User: The target is an integrase DNA-binding domain-containing protein from Sphingomonadaceae: MLTDAAVRRIKPRDKAFKTQDMHGMYLLVQPGGGRYWRWDYRHDGKRGTVALGVYPNVSLKEARERRENARKLLEKGINPSSYGKLTRGVAAFRPEIRSPPSPTNG

The starting binder is a nanobody, numbered sequentially: QVQLVESGGGLVQPGGSLRLSCVASGFTISGSDMNWFRQAPGKEREFVAGVTFSGGRTYYADSVKGRFTVSRDDAKNTVYLQMNSLKPEDTGVYYCKRIDPFDLSELWGQGTQVTVSS

The predicted pose of the binder on its target:
């Protein structure tokens, strides 16, 4: 089980690694410094993974809340694997979402 | 068609310098963590350097720390790797990698060869 202090002290290594919280939630630490909240779940014999956000933009507390929300979707028969895309679209009403369209192709 | 294209590799003497570029097309890098990896013949691909989208923090493998500098220019959609004090051990194919924190898939470039030899 993680604490805020433990999460702040985690440093990248030469290879990606997971540091577990609870209930299948973990922080995936990339060697390049990315720290990603993930939830690995099982449902009807199938496995899936939900992206819950990026530390520190998403705190440990918020990641736990997002995991619980994804779990509730799973109980209702809704595929929680799409939760990360919805959270990115809804929870990411940040200034960068209001940026102009990409200048590359159309 | 989303792609990463590395350039700037070549043959250089020990102690020399090279600057690699990685240009992204079909997406903007501003929302992605960007990494450099390398692979020597007969070895596994290994992490070299990375720069995060949030806060622009940089991280380095111990073997290159102090010698290599990674940077990003989001306006040019480009990531750079400045390699100084090159050693024969730095020889390999250098790959650019995009990591989108919300996309579980990975995007790799085709690589650029760096050869450090006297």
């Amino acid at each position: 089980m993680l604490t805020d202090a433990a999460v702040r002290r985690i440093k990248p290594r030469d290879k990606a690694f997971k540091t577990q919280d609870m209930h299948g939630m973990y922080l995936l630490v990339q060697p390049g410094g990315g720290r990603y909240w993930r939830w690995d779940y099982r449902h009807d014999g199938k496995r899936g993974t939900v992206a819950l956000g990026v530390y520190p933009n998403v705190s440990l507390k918020e990641a736990r809340e997002r995991r619980e929300n994804a779990r509730k979707l799973l109980e209702k028969g809704i595929n929680p694997s799409s939760y990360g895309k919805l959270t990115r679209g809804v929870a990411a009403f940040r200034p960068e979402i209001r940026s102009p369209p990409s200048p590359t192709n159309g | 068609q989303v792609q990463l294209v590395e350039s700037g590799g070549g043959l250089v003497q020990p102690g020399g310098s090279l600057r690699l570029s990685c240009v992204a097309s079909g997406f903007t890098i501003s929302g992605s963590d960007m990494n450099w990896f390398r692979q020597a013949p007969g070895k596994e691909r290994e992490f070299v350097a990375g720069v995060t989208f949030s806060g622009g923090r940089t991280y380095y493998a111990d073997s290159v720390k102090g010698r290599f500098t990674v940077s990003r220019d989001d306006a040019k959609n480009t990531v750079y790797l400045q390699m100084n004090s090159l050693k024969p051990e730095d020889t390999g194919v250098y790959y650019c990698k995009r990591i989108d924190p919300f996309d579980l898939s990975e995007l790799w470039g085709q690589g650029t060869q760096v050869t450090v030899s006297s």

All structures and binding outcomes here are computed, not measured.

Does p.Thr52Gly/p.Arg57Glu/p.Pro101Val/p.Phe102Val in the nanobody leave its affinity intact?

Model: No, predicted affinity drops sharply. In the starting design, our reference, CDR2 Thr52 touches target Gly33, and Arg57 sits near the target's similarly charged Arg35. In CDR3, Pro101 meets target Tyr36 and Val54, and Phe102 meets target Arg88. The variant has no reliable pose, and no single change can be blamed.

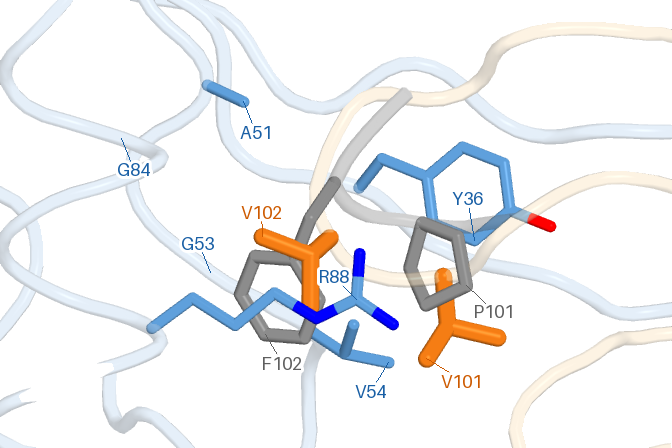
Changes p.Phe102Val/p.Pro101Val are overlaid on the reference pose, with old side chains gray, new ones orange, and target residues, including Tyr36, Val54 and Arg88, blue. Dashes in these pictures mark polar contacts in a single prediction; the description keeps to bonds found in a majority of the models.

User: Does p.Asp100Trp compromise recognition of the target?

Model: Yes, predicted recognition is badly compromised. CDR3 Asp100 forms a salt bridge with target Arg88. Tryptophan removes the charge and adds bulk, either of which may explain why no convincing complex emerges.

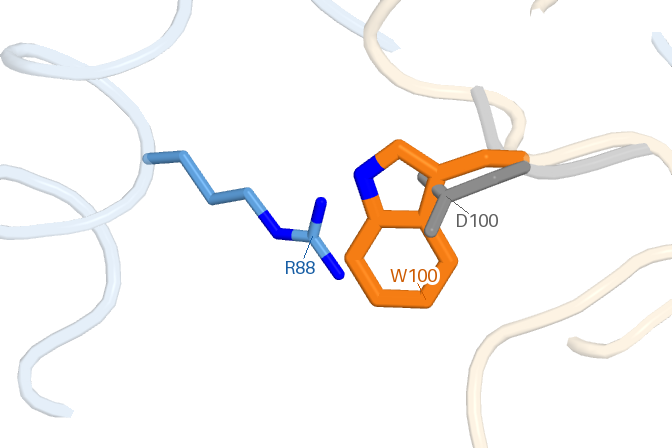
Change p.Asp100Trp is overlaid on the reference pose beside target Arg88.

User: Briefly, what is the expected effect of p.Gly50Arg?

Model: It is expected to diminish binding. CDR2 Gly50 only grazes target Gly32. Arginine finds no stable partner and the nanobody sits differently, suggesting that a long side chain fits poorly here.

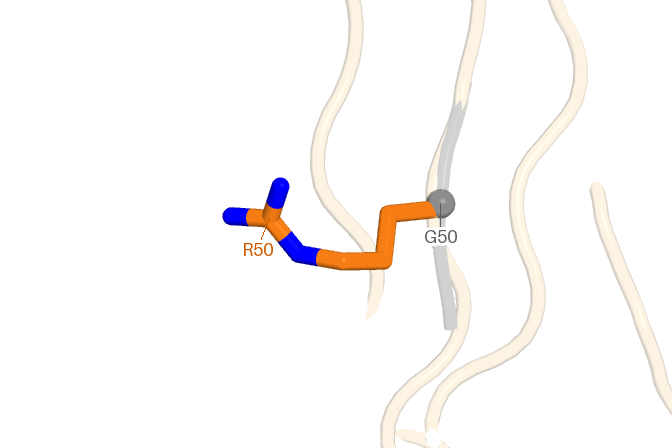
Change p.Gly50Arg is shown with the reference laid onto the new pose and no target residue close enough to draw.

User: Which direction does binding move with p.Tyr59Asp?

Model: Steeply downward, in the prediction. CDR2 Tyr59 lies against target Pro12, Gly32 and Gly33. Proline and exposed glycine backbone suit a flat ring, which a small, charged aspartate probably cannot replace. The variant cannot be placed reliably.

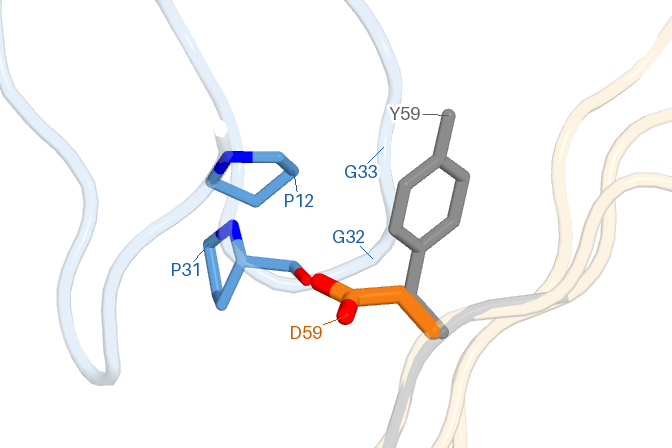
Change p.Tyr59Asp is overlaid on the reference pose near target Pro12, Gly32 and Gly33.

User: Up, down or flat: how does p.Asn35Thr/p.Ile99Glu/p.Asp100Leu/p.Phe102Trp affect binding?

Model: Down, by a large predicted margin. CDR1 Asn35 only brushes target Gly32, but CDR3 Ile99 rests on target Gln30 and Tyr36, while Asp100 and Phe102 engage target Arg88. Charging a packing position and removing a salt bridge could both hurt, though there is no dependable pose to check.

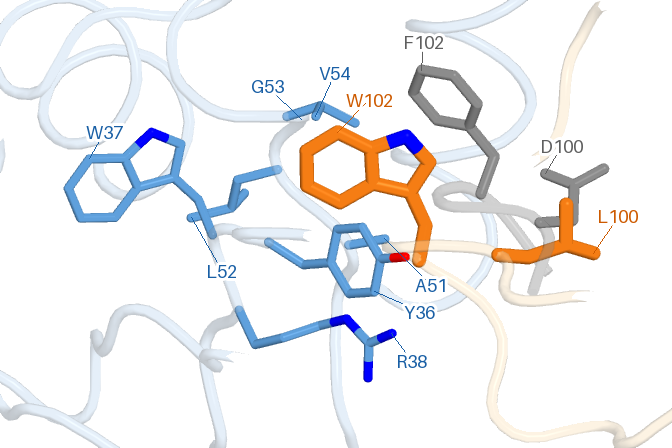
Changes p.Phe102Trp/p.Asp100Leu are overlaid on the reference pose near target Tyr36, Arg38 and Val54.

User: Does p.Val51Tyr/p.Thr52Met/p.Phe53Gln/p.Tyr59Ile leave affinity intact?

Model: No, computed affinity falls a long way. In CDR2, Val51 skims target Gly32, Thr52 meets target Gly33, Phe53 meets target Val54, and Tyr59 covers the proline and glycine patch. Losing both of those rings is a plausible cause, but the variant's placement is uncertain.

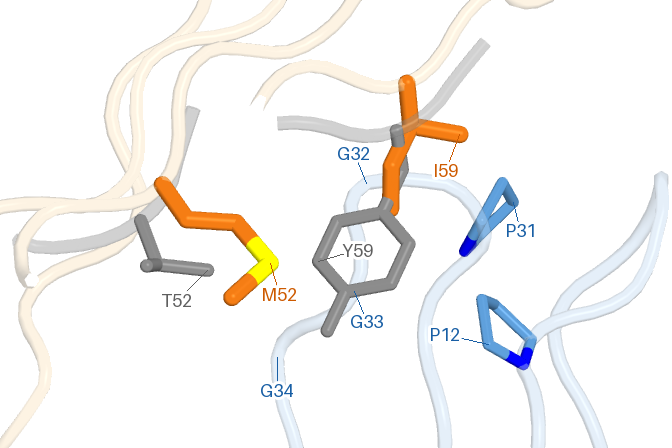
Changes p.Tyr59Ile/p.Thr52Met appear with target Pro12, Gly32 and Gly33.

User: Does p.Gly26Phe/p.Thr28Ile/p.Phe102Asp/p.Leu104Arg compromise recognition?

Model: Yes, modelled recognition suffers severely. CDR1 Gly26 and Thr28 have no lasting target contacts, whereas CDR3 Phe102 and Leu104 lean on target Arg88 and Arg38, respectively. The new arginine might repel Arg38, although no trustworthy pose shows this.

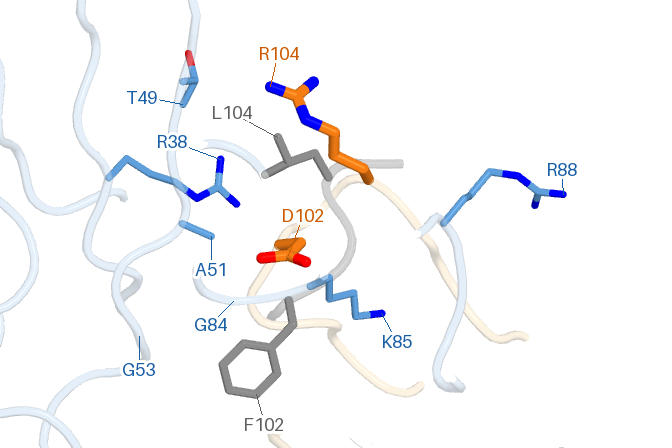
Changes p.Phe102Asp/p.Leu104Arg appear with target Arg38, Lys85 and Arg88.

User: In short, what should p.Ser54Leu do to binding?

Model: It is expected to enhance binding. CDR2 Ser54 hydrogen-bonds to target Asn57, while leucine instead packs against target Val54. Covering that nonpolar side chain apparently outweighs the lost bond. This variant becomes the reference.

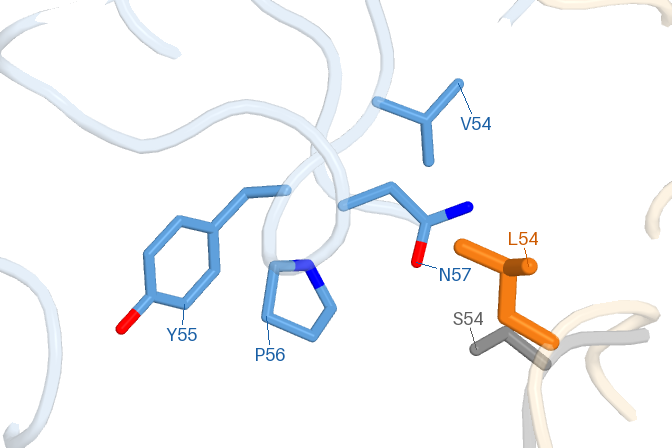
Change p.Ser54Leu appears with target Val54 and Asn57.

User: Which way does binding move with p.Gly50Met/p.Ile99Val/p.Phe102Ile/p.Leu104Arg?

Model: Far downward, as predicted for the changes together. In the new reference, binder Gly50 grazes target Gly32, Ile99 meets target Gln30 and Tyr36, Phe102 meets target Val54, and Leu104 meets target Arg38 and Thr49. Crowding, reduced packing and repulsion are all possible, with no credible pose to distinguish them.

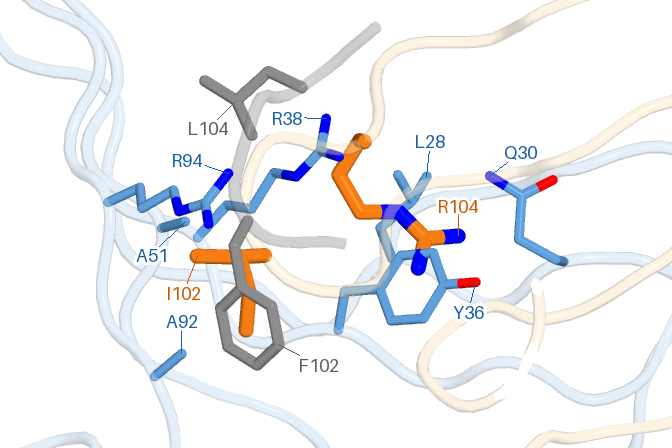
Changes p.Phe102Ile/p.Leu104Arg are overlaid on the reference pose near target Tyr36, Arg38 and Ala51.

User: Up, down or flat for p.Leu54Asp?

Model: Down, the prediction says. Aspartate touches target Pro56 instead of Val54. Binder Phe53 gains target Pro56 and Asn57, and Leu104 gains target Tyr36, but Ile99 loses target Gln30 and Pro101 loses target Tyr36 and Val54. A nonpolar side chain here may therefore help keep CDR3 seated too.

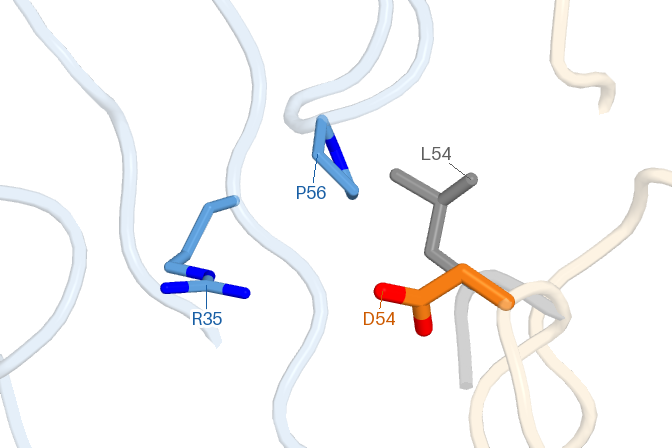
Change p.Leu54Asp appears near target Arg35 and Pro56, with the reference laid onto the new pose.

User: Does affinity stay intact with p.Asp33Asn/p.Leu54His/p.Tyr59Asp/p.Ile99Phe?

Model: No, predicted affinity drops heavily. CDR1 Asp33 hydrogen-bonds to target Tyr36, which binder Ile99 also touches, and Leu54 covers target Val54. No clear pose remains. Removing the binder's Tyr59 ring may be explanation enough, since p.Tyr59Asp alone is very damaging.

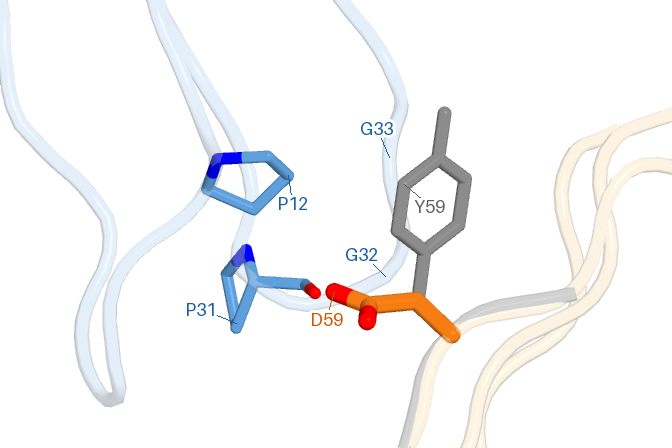
Change p.Tyr59Asp is overlaid on the reference pose beside target Pro12, Gly32 and Gly33.

User: Does p.Phe102Tyr compromise recognition?

Model: No, predicted recognition improves. CDR3 Phe102 rests on target Val54, and tyrosine keeps that contact while reaching target Gly53, Gly84, Lys85 and Arg88. Its hydroxyl plausibly suits this more polar rim while the ring preserves packing. This becomes the reference, retaining Leu54.

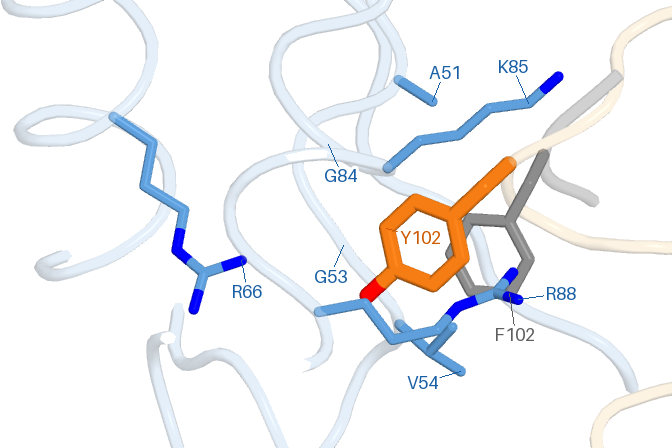
Change p.Phe102Tyr appears with target Val54, Gly84, Lys85 and Arg88.

User: Briefly, what is expected of p.Ser32Asp/p.Asn35Asp/p.Arg57Glu/p.Asp103Thr?

Model: Binding is expected to strengthen. CDR1 position 32, previously without a steady partner, forms a salt bridge with target Lys85, and Glu57 turns a like-charge encounter with target Arg35 into another. Binder position 35 still grazes target Gly32, while position 103 loses its faint touch on Lys85.

Elsewhere, binder Asp100 switches from target Arg88 to Lys85, and Leu104 leaves target Thr49. Binder Tyr102 trades target Arg88 for Ala51 and a backbone hydrogen bond with Arg38. Better charge matching probably helps, though no change is isolated. All four join the reference.

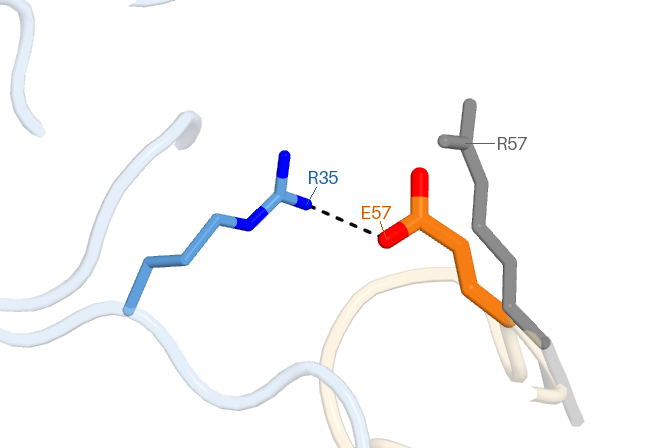
Change p.Arg57Glu appears with target Arg35.

User: Which direction does binding take with p.Leu104Arg?

Model: Sharply downward, in the model. CDR3 Leu104 nestles against target Leu28, Tyr36 and Arg38. Arginine still touches Arg38 but brings positive charges together, which likely drives the accompanying shift in pose. Binder Asp32 and Asp100 lose their bridges to target Lys85, and Tyr102 loses its backbone hydrogen bond.

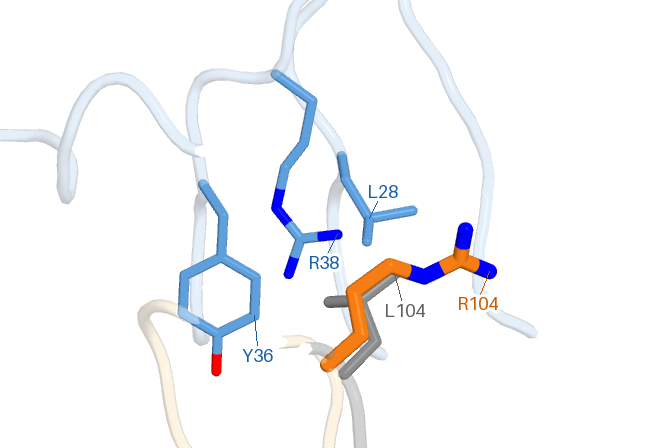
Change p.Leu104Arg appears with target Leu28, Tyr36 and Arg38.

User: Up, down or flat for p.Asp35Asn/p.Glu57Gln/p.Pro101Ala/p.Tyr102Gly?

Model: Down, with a large predicted loss. Binder Gln57 loses the bridge to target Arg35, Ala101 only skims target Tyr36 and Val54, and Gly102 gives up tyrosine's broad packing. Position 35 remains marginal. Target Lys85 loses its bridges as binder Asp100 returns to target Arg88, and Leu104 leaves target Leu28. Lost packing and charge pairing probably both contribute.

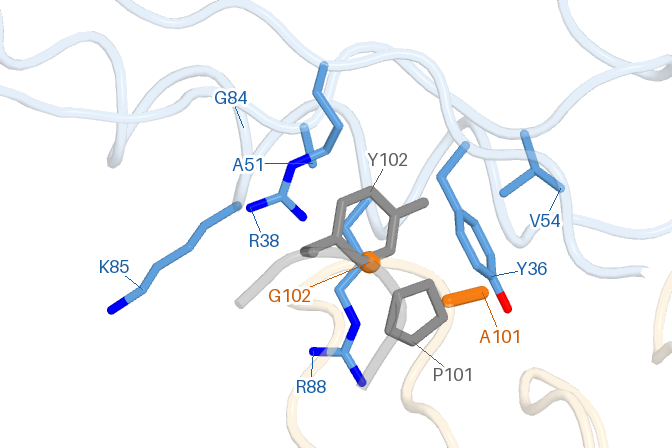
Changes p.Tyr102Gly/p.Pro101Ala appear with target Tyr36, Ala51, Val54 and Lys85.

User: Does p.Pro101Arg leave affinity intact?

Model: No, computed affinity plunges. Binder Pro101 sits against target Tyr36 and probably stiffens CDR3. Arginine would relax that constraint and add positive charge near a basic surface, which may be why no reliable pose appears.

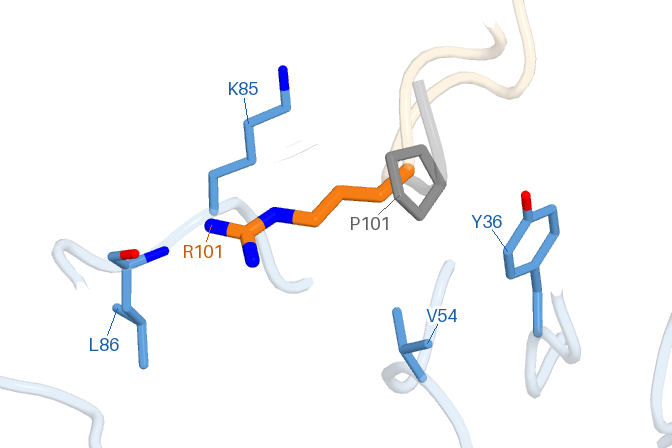
Change p.Pro101Arg is overlaid on the reference pose near target Tyr36, Val54 and Lys85.

User: Does p.Tyr59Ile compromise recognition?

Model: Yes, predicted recognition is greatly weakened. Binder Tyr59 still covers target Pro12, Gly32 and Gly33 in the reference, while the variant has no dependable placement. With both isoleucine and aspartate faring badly, this patch seems to need tyrosine's shape, beyond simple hydrophobicity.

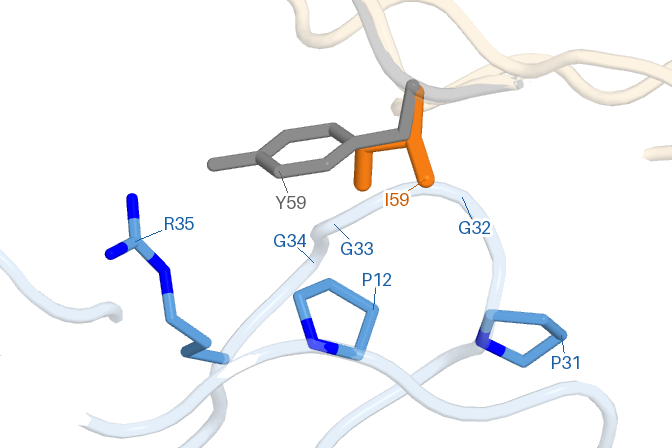
Change p.Tyr59Ile is overlaid on the reference pose near target Pro12, Gly32 and Gly33.

User: In short, what is the expected effect of p.Asp33Gln/p.Val51Leu/p.Phe53Tyr/p.Leu54Asn?

Model: It is expected to diminish binding greatly. Binder position 33 swaps its hydrogen bond to target Tyr36 for the backbone of Gly32 and Gly34. Binder Asn54 loses target Val54 and only brushes Asn57, while positions 51 and 53 keep their contacts. The pose moves: binder Tyr102 regains target Arg88, but Ile99 leaves target Tyr36 and the bridges to target Lys85 break. Positions 33 and 54 look the likelier causes, though neither is isolated.

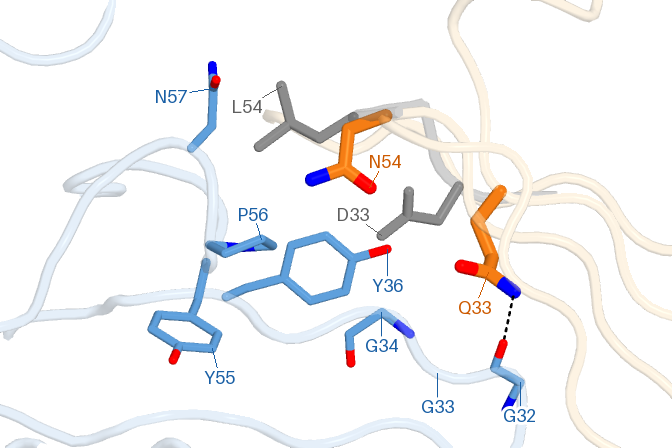
Changes p.Asp33Gln/p.Leu54Asn appear with target Gly32, Gly34, Tyr36 and Asn57.

User: Which design is best overall, and what does this target want from a binder?

Model: The best carries p.Ser32Asp/p.Asn35Asp/p.Ser54Leu/p.Arg57Glu/p.Phe102Tyr/p.Asp103Thr. It is predicted to bind far better than the start, with a confidently modelled interface.

Its sequence is: QVQLVESGGGLVQPGGSLRLSCVASGFTISGDDMDWFRQAPGKEREFVAGVTFLGGETYYADSVKGRFTVSRDDAKNTVYLQMNSLKPEDTGVYYCKRIDPYTLSELWGQGTQVTVSS

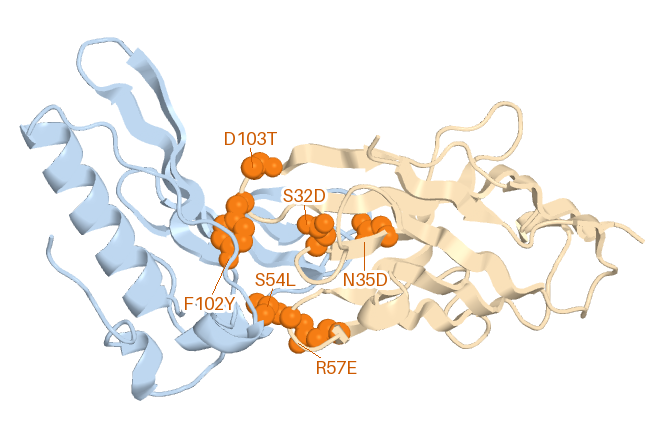
The whole complex shows the target in pale blue, the binder in pale orange, and side chains that differ from the start as orange spheres.

The predictions favor nonpolar and aromatic packing bordered by acidic side chains. Target Tyr36 is surrounded by binder Ile99, Pro101, Leu104 and hydrogen-bonding Asp33. Target Val54 takes binder Phe53, Leu54 and Tyr102, with leucine preferred over serine or aspartate at 54, and tyrosine over phenylalanine at 102. The target's proline and glycine patch takes binder Tyr59, Thr52 and framework Phe47. Acidic residues at binder positions 32 and 100 pair with target Lys85, and one at 57 pairs with target Arg35.

The predictions disfavor arginine at binder positions 50, 101 and 104, tryptophan at 100, and losing the ring at 59.